Interviewer: The target is the eRF1 domain-containing protein from Hadesarchaea archaeon.

Target sequence: MEELVAGRGLATYGEREIRHSLELGAVELLLISEGIRKNRVTAKCQACGHELRETIEDVEKFKKQLPARECPSCGETRLSLVESKDVVQELLELADQFGAGAEFISTETEEGKQLLLAFKGLAALLRFRPAA

Starting minibinder sequence: NSQELFIQLVLEFLIEAVLLLRTPRGPSPRAIRVAARAPGKERRVFERSYRALERIRRRHRGRRNSREFRREVRAVFREFFRAFQEIAQ

A model of the two together, with the target as the first chain:
């Protein structure tokens, strides 16, 4: 059996996995591509209460498009923005709070470009792998 | 699962490349430990590619943001991906 297959190393990716690992104090170093823009937005249909959640780059563009956008549940065009979070800033605050380092990697470099392209601009080196 | 192994090795190589190219002290034992966890063919590709980055780092002492430096690093990454895709066949 190949050893790497039997156990994942101490590298991870994905916003949810990284946030979880940060909160457990498991992250040694958070890597972020420069210029990455990630905002988690929540819109709510004022007609039926359905919540629409998306991760986007441009909150103002999203807001301008909402009045014409149909609710996927009821079809009405009554969606309004109720929450917006800057994901990168949130992760940096968690890193500071839980003692993780953070490094911004220029997309002018190949490693920074690959981080953005292959891992959506976010990766982390862990101190230990959290329990599943 | 060969796809999971591939993604993990790419991630590991990316992290080790970042550490290697951004530190003043050069290569670290971490890259050796990461490579040792990989199967024989994958380990050799990882080690060969990491060594190529070490040579590039050495040749470009103090100038690791030039067009030439970026081109050379890009070539290493391109070959890394090509070699792994060949193993997956």
């Amino acid at each position: 059996m190949e050893e790497l297959v039997a156990g994942r190393g101490l590298a991870t990716y994905g916003e949810r996995e990284i946030r979880h690992s940060l909160e457990l104090g498991a992250v040694e170093l958070l890597l972020i591509s420069e210029g990455i823009r990630k905002n988690r937005v929540t819109a709510k249909c004022q007609a039926c209460g359905h919540e629409l959640r998306e991760t986007i780059e441009d909150v103002e563009k999203f807001k301008k498009q909402l009045p014409a956008r149909e609710c996927p549940s009821c079809g009405e065009t009554r969606l309004s923005l109720v929450e917006s979070k800057d994901v990168v800033q949130e992760l940096l605050e968690l890193a500071d709070q839980f003692g993780a380092g953070a490094e911004f990697i220029s997309t002018e470099t190949e490693e920074g470009k690959q981080l953005l392209l292959a891992f959506k601009g976010l990766a982390a080196l862990l101190r230990f792998r959290p329990a599943a | 699962n060969s796809q999971e192994l591939f993604i993990q090795l790419v991630l590991e190589f990316l992290i080790e490349a970042v550490l290697l190219l951004r530190t003043p002290r050069g290569p670290s034992p971490r890259a050796i430990r990461v490579a040792a966890r990989a199967p024989g063919k994958e380990r050799r590709v990882f080690e060969r590619s990491y060594r190529a980055l070490e040579r590039i780092r050495r040749r470009h002492r103090g100038r690791r943001n030039s067009r030439e430096f970026r081109r050379e690093v890009r070539a290493v990454f391109r070959e890394f991906f090509r070699a792994f895709q060949e193993i997956a066949q």

Designer: Every structure and outcome here comes from computational prediction, with nothing measured in an assay.

Interviewer: The first variant is L9M+L19E, in binder helix 1. Leu9 rests against target Leu4, and Leu19 grazes target Leu29. Could this weaken the interaction?

Designer: Yes, it is predicted to weaken it greatly, leaving no reliable binding arrangement. A charge beside a target leucine may be costly, though the methionine could contribute. The starting design remains our reference, the best so far.

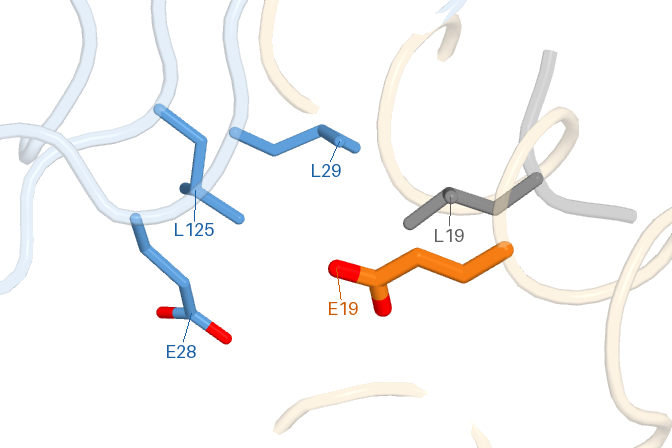
L19E near target Glu28, Leu29 and Leu125, with the old side chain gray, the new one orange and target residues blue. Each close-up shows one of several predicted models, with close polar atoms joined by dashes; some don't hold up in repeat predictions, and the text doesn't count them.

Interviewer: In A17V+F77L, Ala17 in helix 1 has no stable target contact, while Phe77 in helix 4 touches target Glu110, Glu111 and Gln114. Is binding increased, decreased or unchanged?

Designer: Increased, by prediction, making this the reference. Val17 stays off the target, and Leu77 keeps both glutamates. The binder shifts: its Arg74 gains a salt bridge to target Glu111 and its Arg78 reaches target Glu110, while its Leu5 and Arg22 lose some packing. The smaller leucine may let helix 4 settle better, but neither mutation is tested alone.

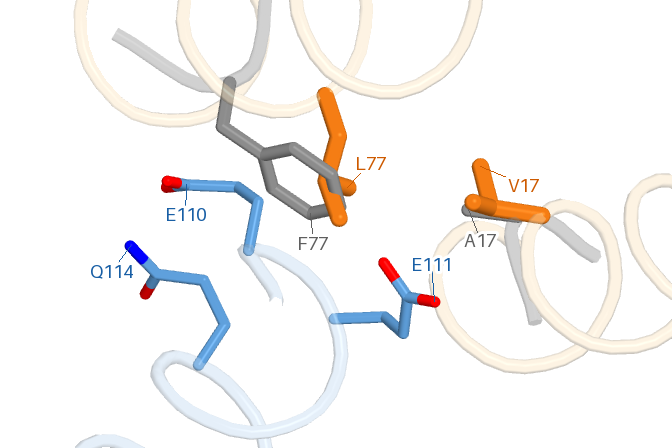
F77L and A17V with target Glu110, Glu111 and Gln114.

Interviewer: Take L11N+L77S. Leu11 in helix 1 nestles among target Ala11, Thr12, Tyr13, Phe119 and Ala123, and Leu77 meets target Glu110 and Glu111. How would you describe the impact?

Designer: Strongly negative in the prediction, with no dependable placement. Both leucines become smaller and polar, probably sacrificing packing, especially in the largely nonpolar pocket around binder position 11.

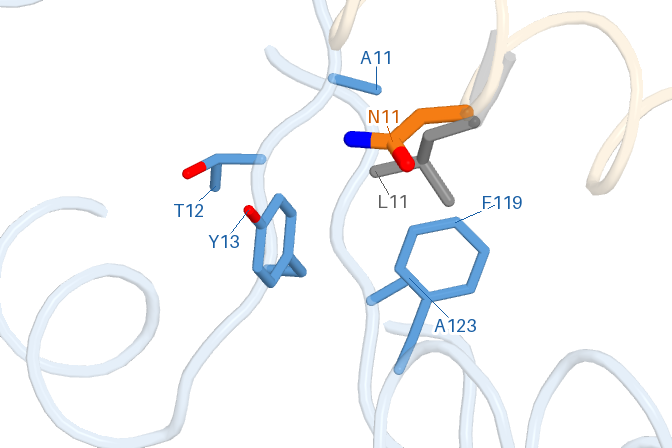
L11N among target Ala11, Thr12, Tyr13, Phe119 and Ala123.

Interviewer: In V18I+V34A, Val18 in helix 1 contacts target Ile105 and Glu111, and Val34 in helix 2 brushes target Gly7. True or false: this favors binding over the reference.

Designer: True, as modelled, and it becomes the reference. Ile18 keeps both partners and adds target Leu31, while Ala34 makes no lasting contact. Isoleucine's extra carbon plausibly fills a hydrophobic gap, although the alanine may also matter.

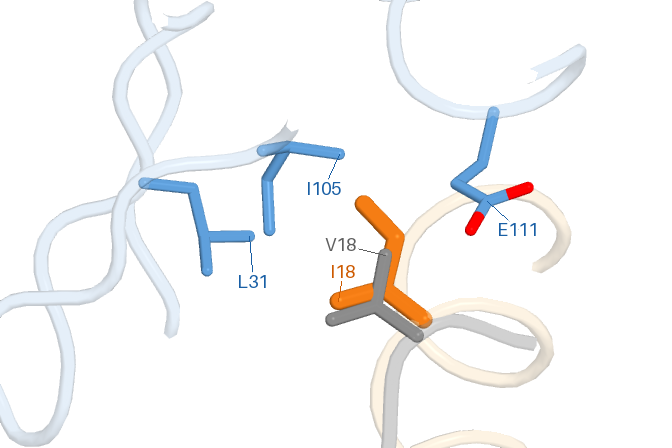
V18I beside target Leu31, Ile105 and Glu111.

Interviewer: Consider Q8E+E12Y+A34V. In helix 1, Gln8 hydrogen-bonds to the target backbone at Ala11, and Glu12 at Gly9 and Leu10. Ala34 has no steady partner. Is the binder likely to get stickier?

Designer: No, it is expected to be far less sticky. Glu8 loses the hydrogen bond and merely skims target Arg8. Tyr12 lies along the target loop, bonding to its backbone at Leu10 and Ala11, and Val34 grazes that loop. Glutamate lacks glutamine's hydrogen-bond donor, which may explain part of the loss.

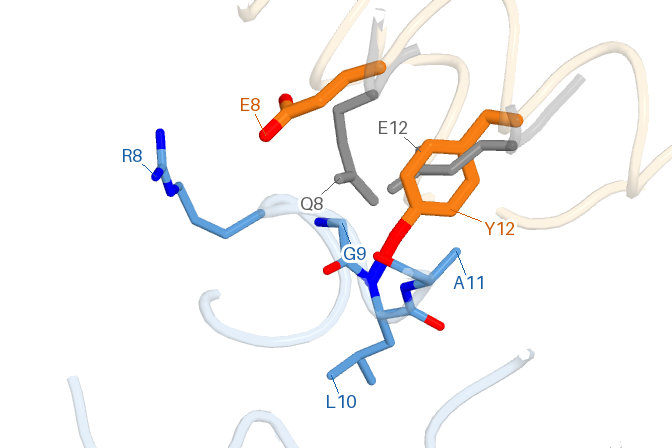
E12Y and Q8E along target Arg8, Gly9, Leu10 and Ala11.

Interviewer: With L11S+R37N+R78H, Leu11 starts in its pocket, Arg37 in helix 2 touches target Gly7, and Arg78 forms a salt bridge with target Glu110. Could this weaken the interaction?

Designer: Yes, severely, according to the prediction, which cannot place the binder with confidence. Serine probably underfills the pocket, and mostly neutral histidine is a poor substitute in a salt bridge.

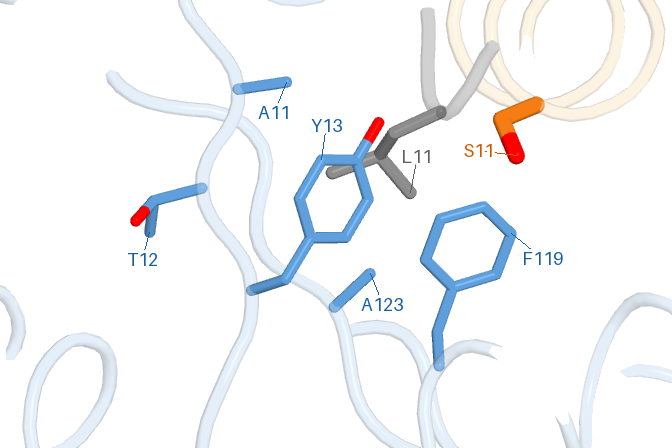
L11S among target Ala11, Thr12, Tyr13, Phe119 and Ala123.

Interviewer: V10Q+E12V changes Val10, which leans from helix 1 onto target Phe119, and Glu12, which bonds to the target loop. Classify the effect on binding.

Designer: A predicted decrease. Gln10 hardly reaches Phe119, and Val12 lets go of the loop. The binder shifts, losing its Gln8 hydrogen bond and its Arg30 contact with target Leu10. The polarity seems mismatched, with an amide facing an aromatic ring and a hydrocarbon facing polar backbone.

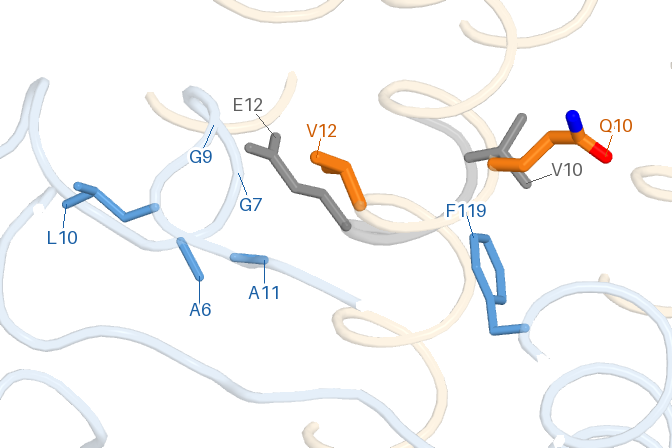
E12V and V10Q with target Gly9, Leu10, Ala11 and Phe119.

Interviewer: In R33M+R74M+R78N, Arg33 in helix 2 has no stable contact, while Arg74 and Arg78 pair with target Glu111 and Glu110, respectively. What is the impact?

Designer: Negative, as computed. Met74 only touches target Glu110, and Met33 and Asn78 have no steady partners. Binder Arg70 picks up a salt bridge to target Glu111, apparently too little to replace two on this acidic patch.

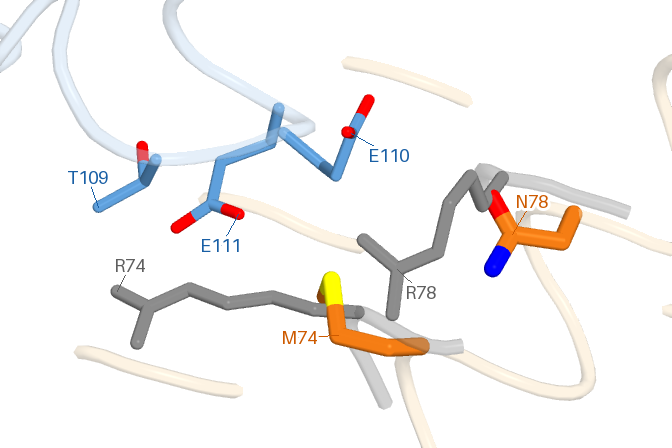
R74M and R78N facing target Thr109, Glu110 and Glu111.

Interviewer: T23H+P29E alters Thr23 in a binder loop and Pro29 in helix 2, neither in steady contact with the target. True or false: this favors binding.

Designer: False; predicted binding is about the same, so the reference stays. His23 brushes target Glu103, and Glu29 remains off the interface, which may explain the indifference. Binder Glu16 gains a salt bridge to target Arg8 without evident benefit.

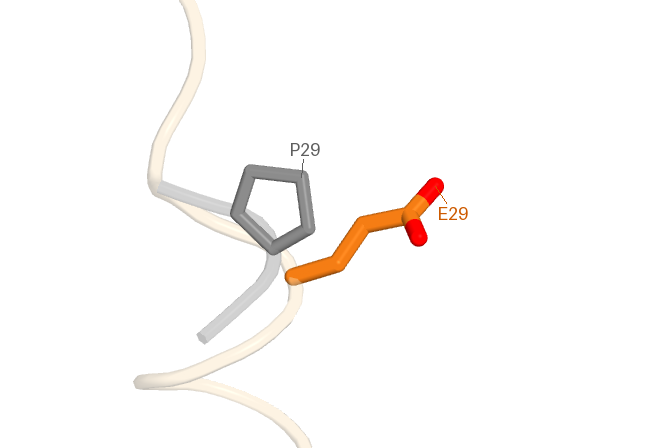
P29E, with no target residue near enough to draw.

Interviewer: In L11I+L14K, Leu11 occupies its pocket, and Leu14, a turn along helix 1, contacts target Glu111, Gln114, Leu115 and Phe119. Is this stickier?

Designer: No, it is predicted to be much less sticky, with no trustworthy arrangement. Lysine would probably bury a charge against target Leu115 and Phe119. Isoleucine's different branching might also fit poorly, but the effects cannot be separated.

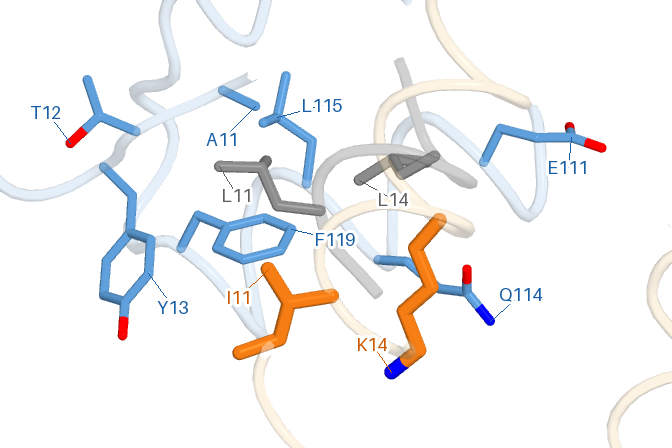
L11I and L14K with target residues including Tyr13, Gln114, Leu115 and Phe119.

Interviewer: E12L+F81H replaces the loop-binding Glu12 and Phe81, which lies in helix 4 against target Gln114. Could it weaken the interaction?

Designer: Yes, the modelled interaction weakens. Leu12 covers target Gly9, Leu10 and Ala11 without hydrogen bonds, while His81 adds one to target Gln114. Elsewhere, the binder's Arg78 salt bridge and its Val10 and Arg30 packing disappear. Nonpolar contact may not repay the lost backbone bonds.

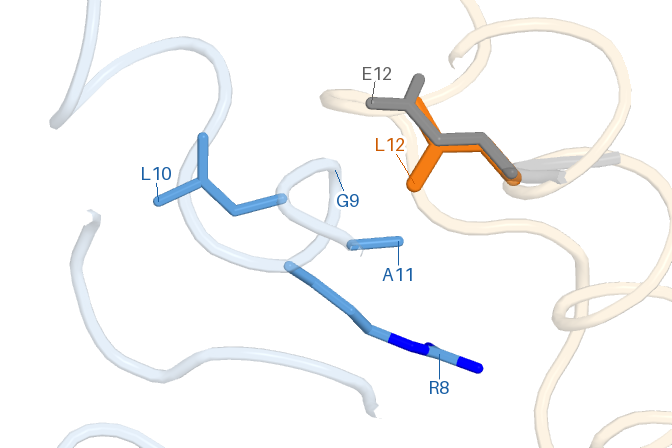
E12L beside target Arg8, Gly9, Leu10 and Ala11.

Interviewer: For L14Q+F81S, both original residues touch target Gln114, and Leu14 also meets target Glu111, Leu115 and Phe119. Is binding increased, decreased or unchanged?

Designer: Greatly decreased, the prediction says. Both new side chains hydrogen-bond to Gln114, but the old packing is gone, and binder Val10 leaves target Phe119. Those bonds, which compete with water, seem a poor trade for hydrophobic burial.

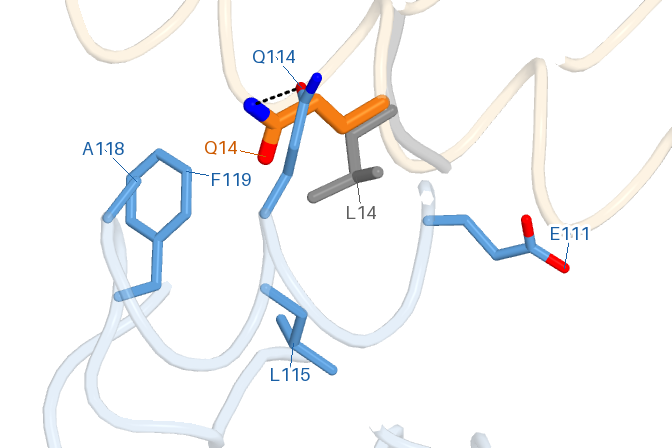
L14Q near target Glu111, Gln114, Leu115, Ala118 and Phe119.

Interviewer: In I15V+T23H+R64L, Ile15 in helix 1 touches target Leu31, while the binder's loop residues Thr23 and Arg64 lack steady partners. How would you describe the impact?

Designer: Positive, by prediction, and this becomes the reference. Val15 keeps Leu31, His23 packs against target Glu103 and hydrogen-bonds to it, and Leu64 stays off the interface. Binder Gln8 and Arg22 gain contacts with target Arg8 and Ile105. The histidine may help, but T23H brought no gain alongside P29E, so the credit belongs to the combination.

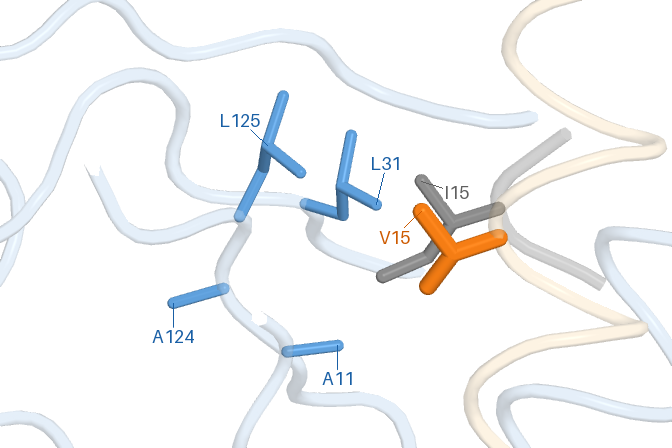
I15V with target Ala11, Leu31, Ala124 and Leu125.

Interviewer: L11K+F81A changes Leu11, beside target Tyr13 and Phe119, and Phe81, on target Gln114. True or false: this favors binding.

Designer: False; it is expected to disfavor binding heavily, and no convincing complex emerges. Lysine likely brings a charge into the nonpolar pocket, while alanine removes the ring that covered Gln114.

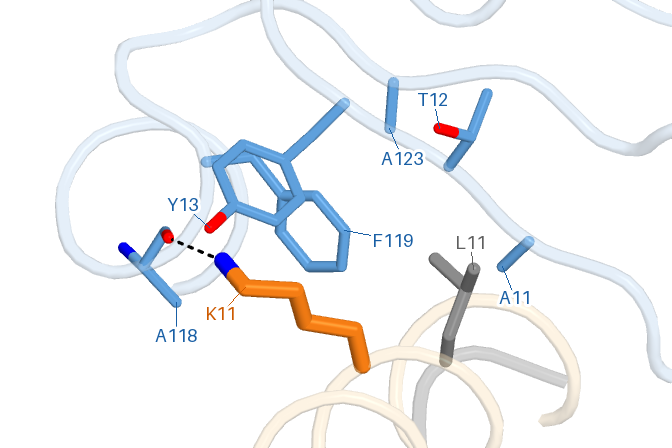
L11K among target Ala11, Thr12, Tyr13, Ala118, Phe119 and Ala123.

Interviewer: In I18E+R22K, Ile18 touches target Leu31 and Glu111. Arg22, also in helix 1, has a salt bridge to target Glu103, a backbone hydrogen bond to target Phe104 and contact with target Ile105. Is the variant stickier?

Designer: No, far less sticky as modelled, with its position unresolved. Glu18 would face both a leucine and a like charge. Lysine stays positive but may not reproduce arginine's reach and hydrogen bonding.

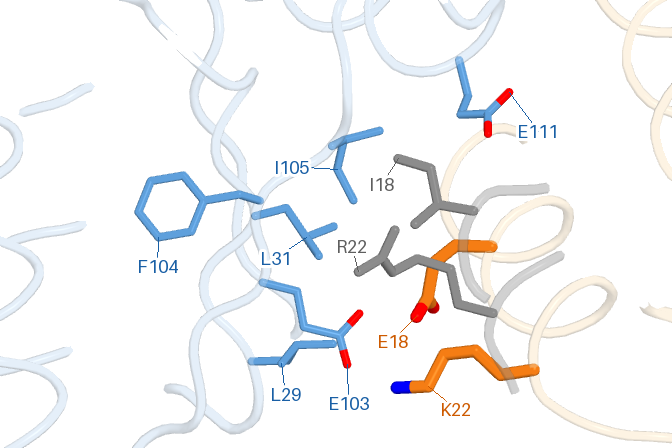
I18E and R22K laid onto the reference's pose, near target Leu31, Glu103, Phe104, Ile105 and Glu111.

Interviewer: With E12V+V15I+Q85A, Glu12 starts bonded to the backbone of target Gly9, Val15 touches target Leu31, and Gln85 in helix 4 has no stable contact. Could this weaken the interaction?

Designer: Yes, weaker binding is predicted. Ile15 retains Leu31 and Ala85 stays uninvolved, but Val12 loses the loop, and binder Gln8 and Arg22 shed some packing. Every variant replacing Glu12 has fared worse, suggesting that glutamate suits this loop, though other mutations always came along.

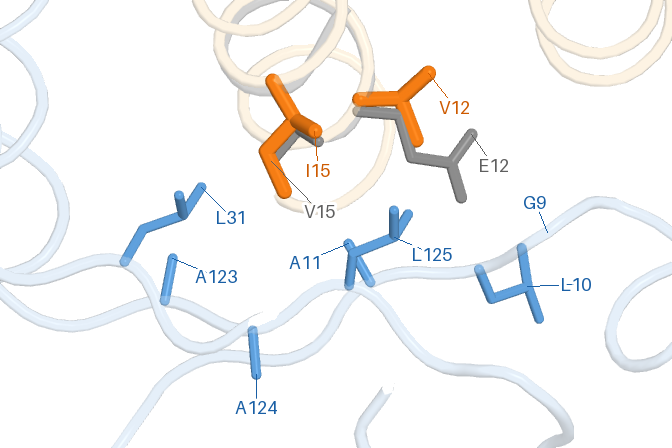
V15I and E12V with target residues including Gly9, Leu10, Ala11 and Leu31.

Interviewer: In L14W+V15Q+R74K, Leu14 sits against target Glu111, Gln114, Leu115 and Phe119, Val15 meets target Leu31, and Arg74 pairs with target Glu111. Classify the effect on binding.

Designer: A large computed decrease, without a credible placement. Tryptophan may be too bulky for the leucine's site, and glutamine too polar beside Leu31. Lysine preserves the charge, but its own effect is unknown.

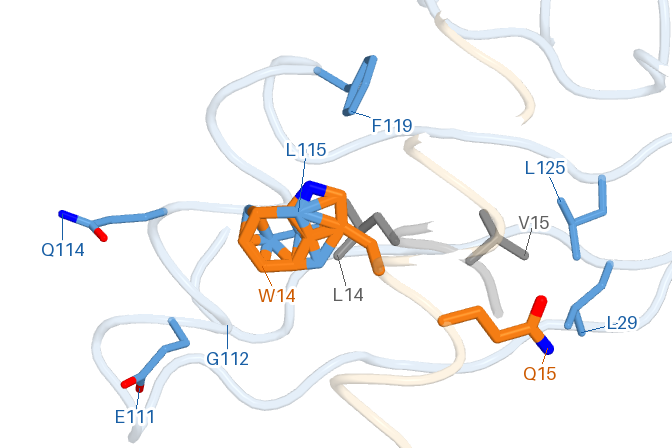
L14W and V15Q near target Leu29, Glu111, Gln114, Leu115, Phe119 and Leu125.

Interviewer: Which design is best overall?

Designer: The one carrying A17V+F77L, V18I+V34A and I15V+T23H+R64L. It has a confidently modelled interface and is predicted to bind far better than the start.

Final sequence: NSQELFIQLVLEFLVEVILLLRHPRGPSPRAIRAAARAPGKERRVFERSYRALERIRRRHRGRLNSREFRREVRAVLREFFRAFQEIAQ

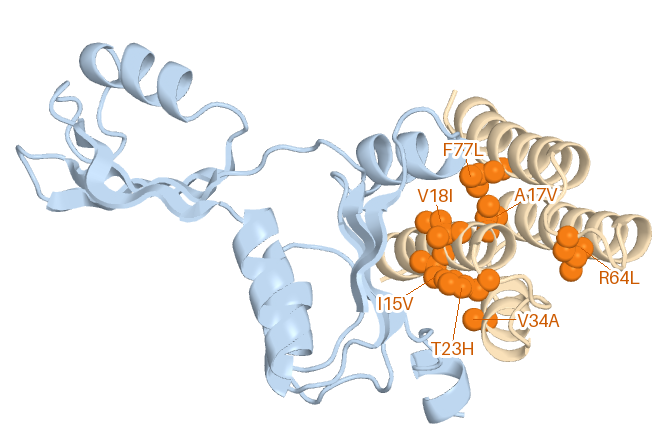
The final complex, with the target pale blue, the binder pale orange and side chains that differ from the start as orange spheres.

Interviewer: What does this target want from a binder?

Designer: The predictions favor a stripe of aliphatic side chains on helix 1: Leu11 and Leu14 around target Phe119, supported by Val10, with Val15 and Ile18 against target Leu31. Around that stripe, they favor polar partners: binder Gln8 and Glu12 for the target loop's backbone, and binder Arg22 and His23 for target Glu103. On helix 4, they favor positive Arg74 and Arg78 opposite target Glu111 and Glu110, with Leu77 packed alongside and Phe81 on target Gln114.

Because mutations came in groups, these individual preferences are inferences. The predictions argue against polar or charged residues in the stripe, excess bulk at binder position 14, and giving up the loop hydrogen bonds or the arginine salt bridges.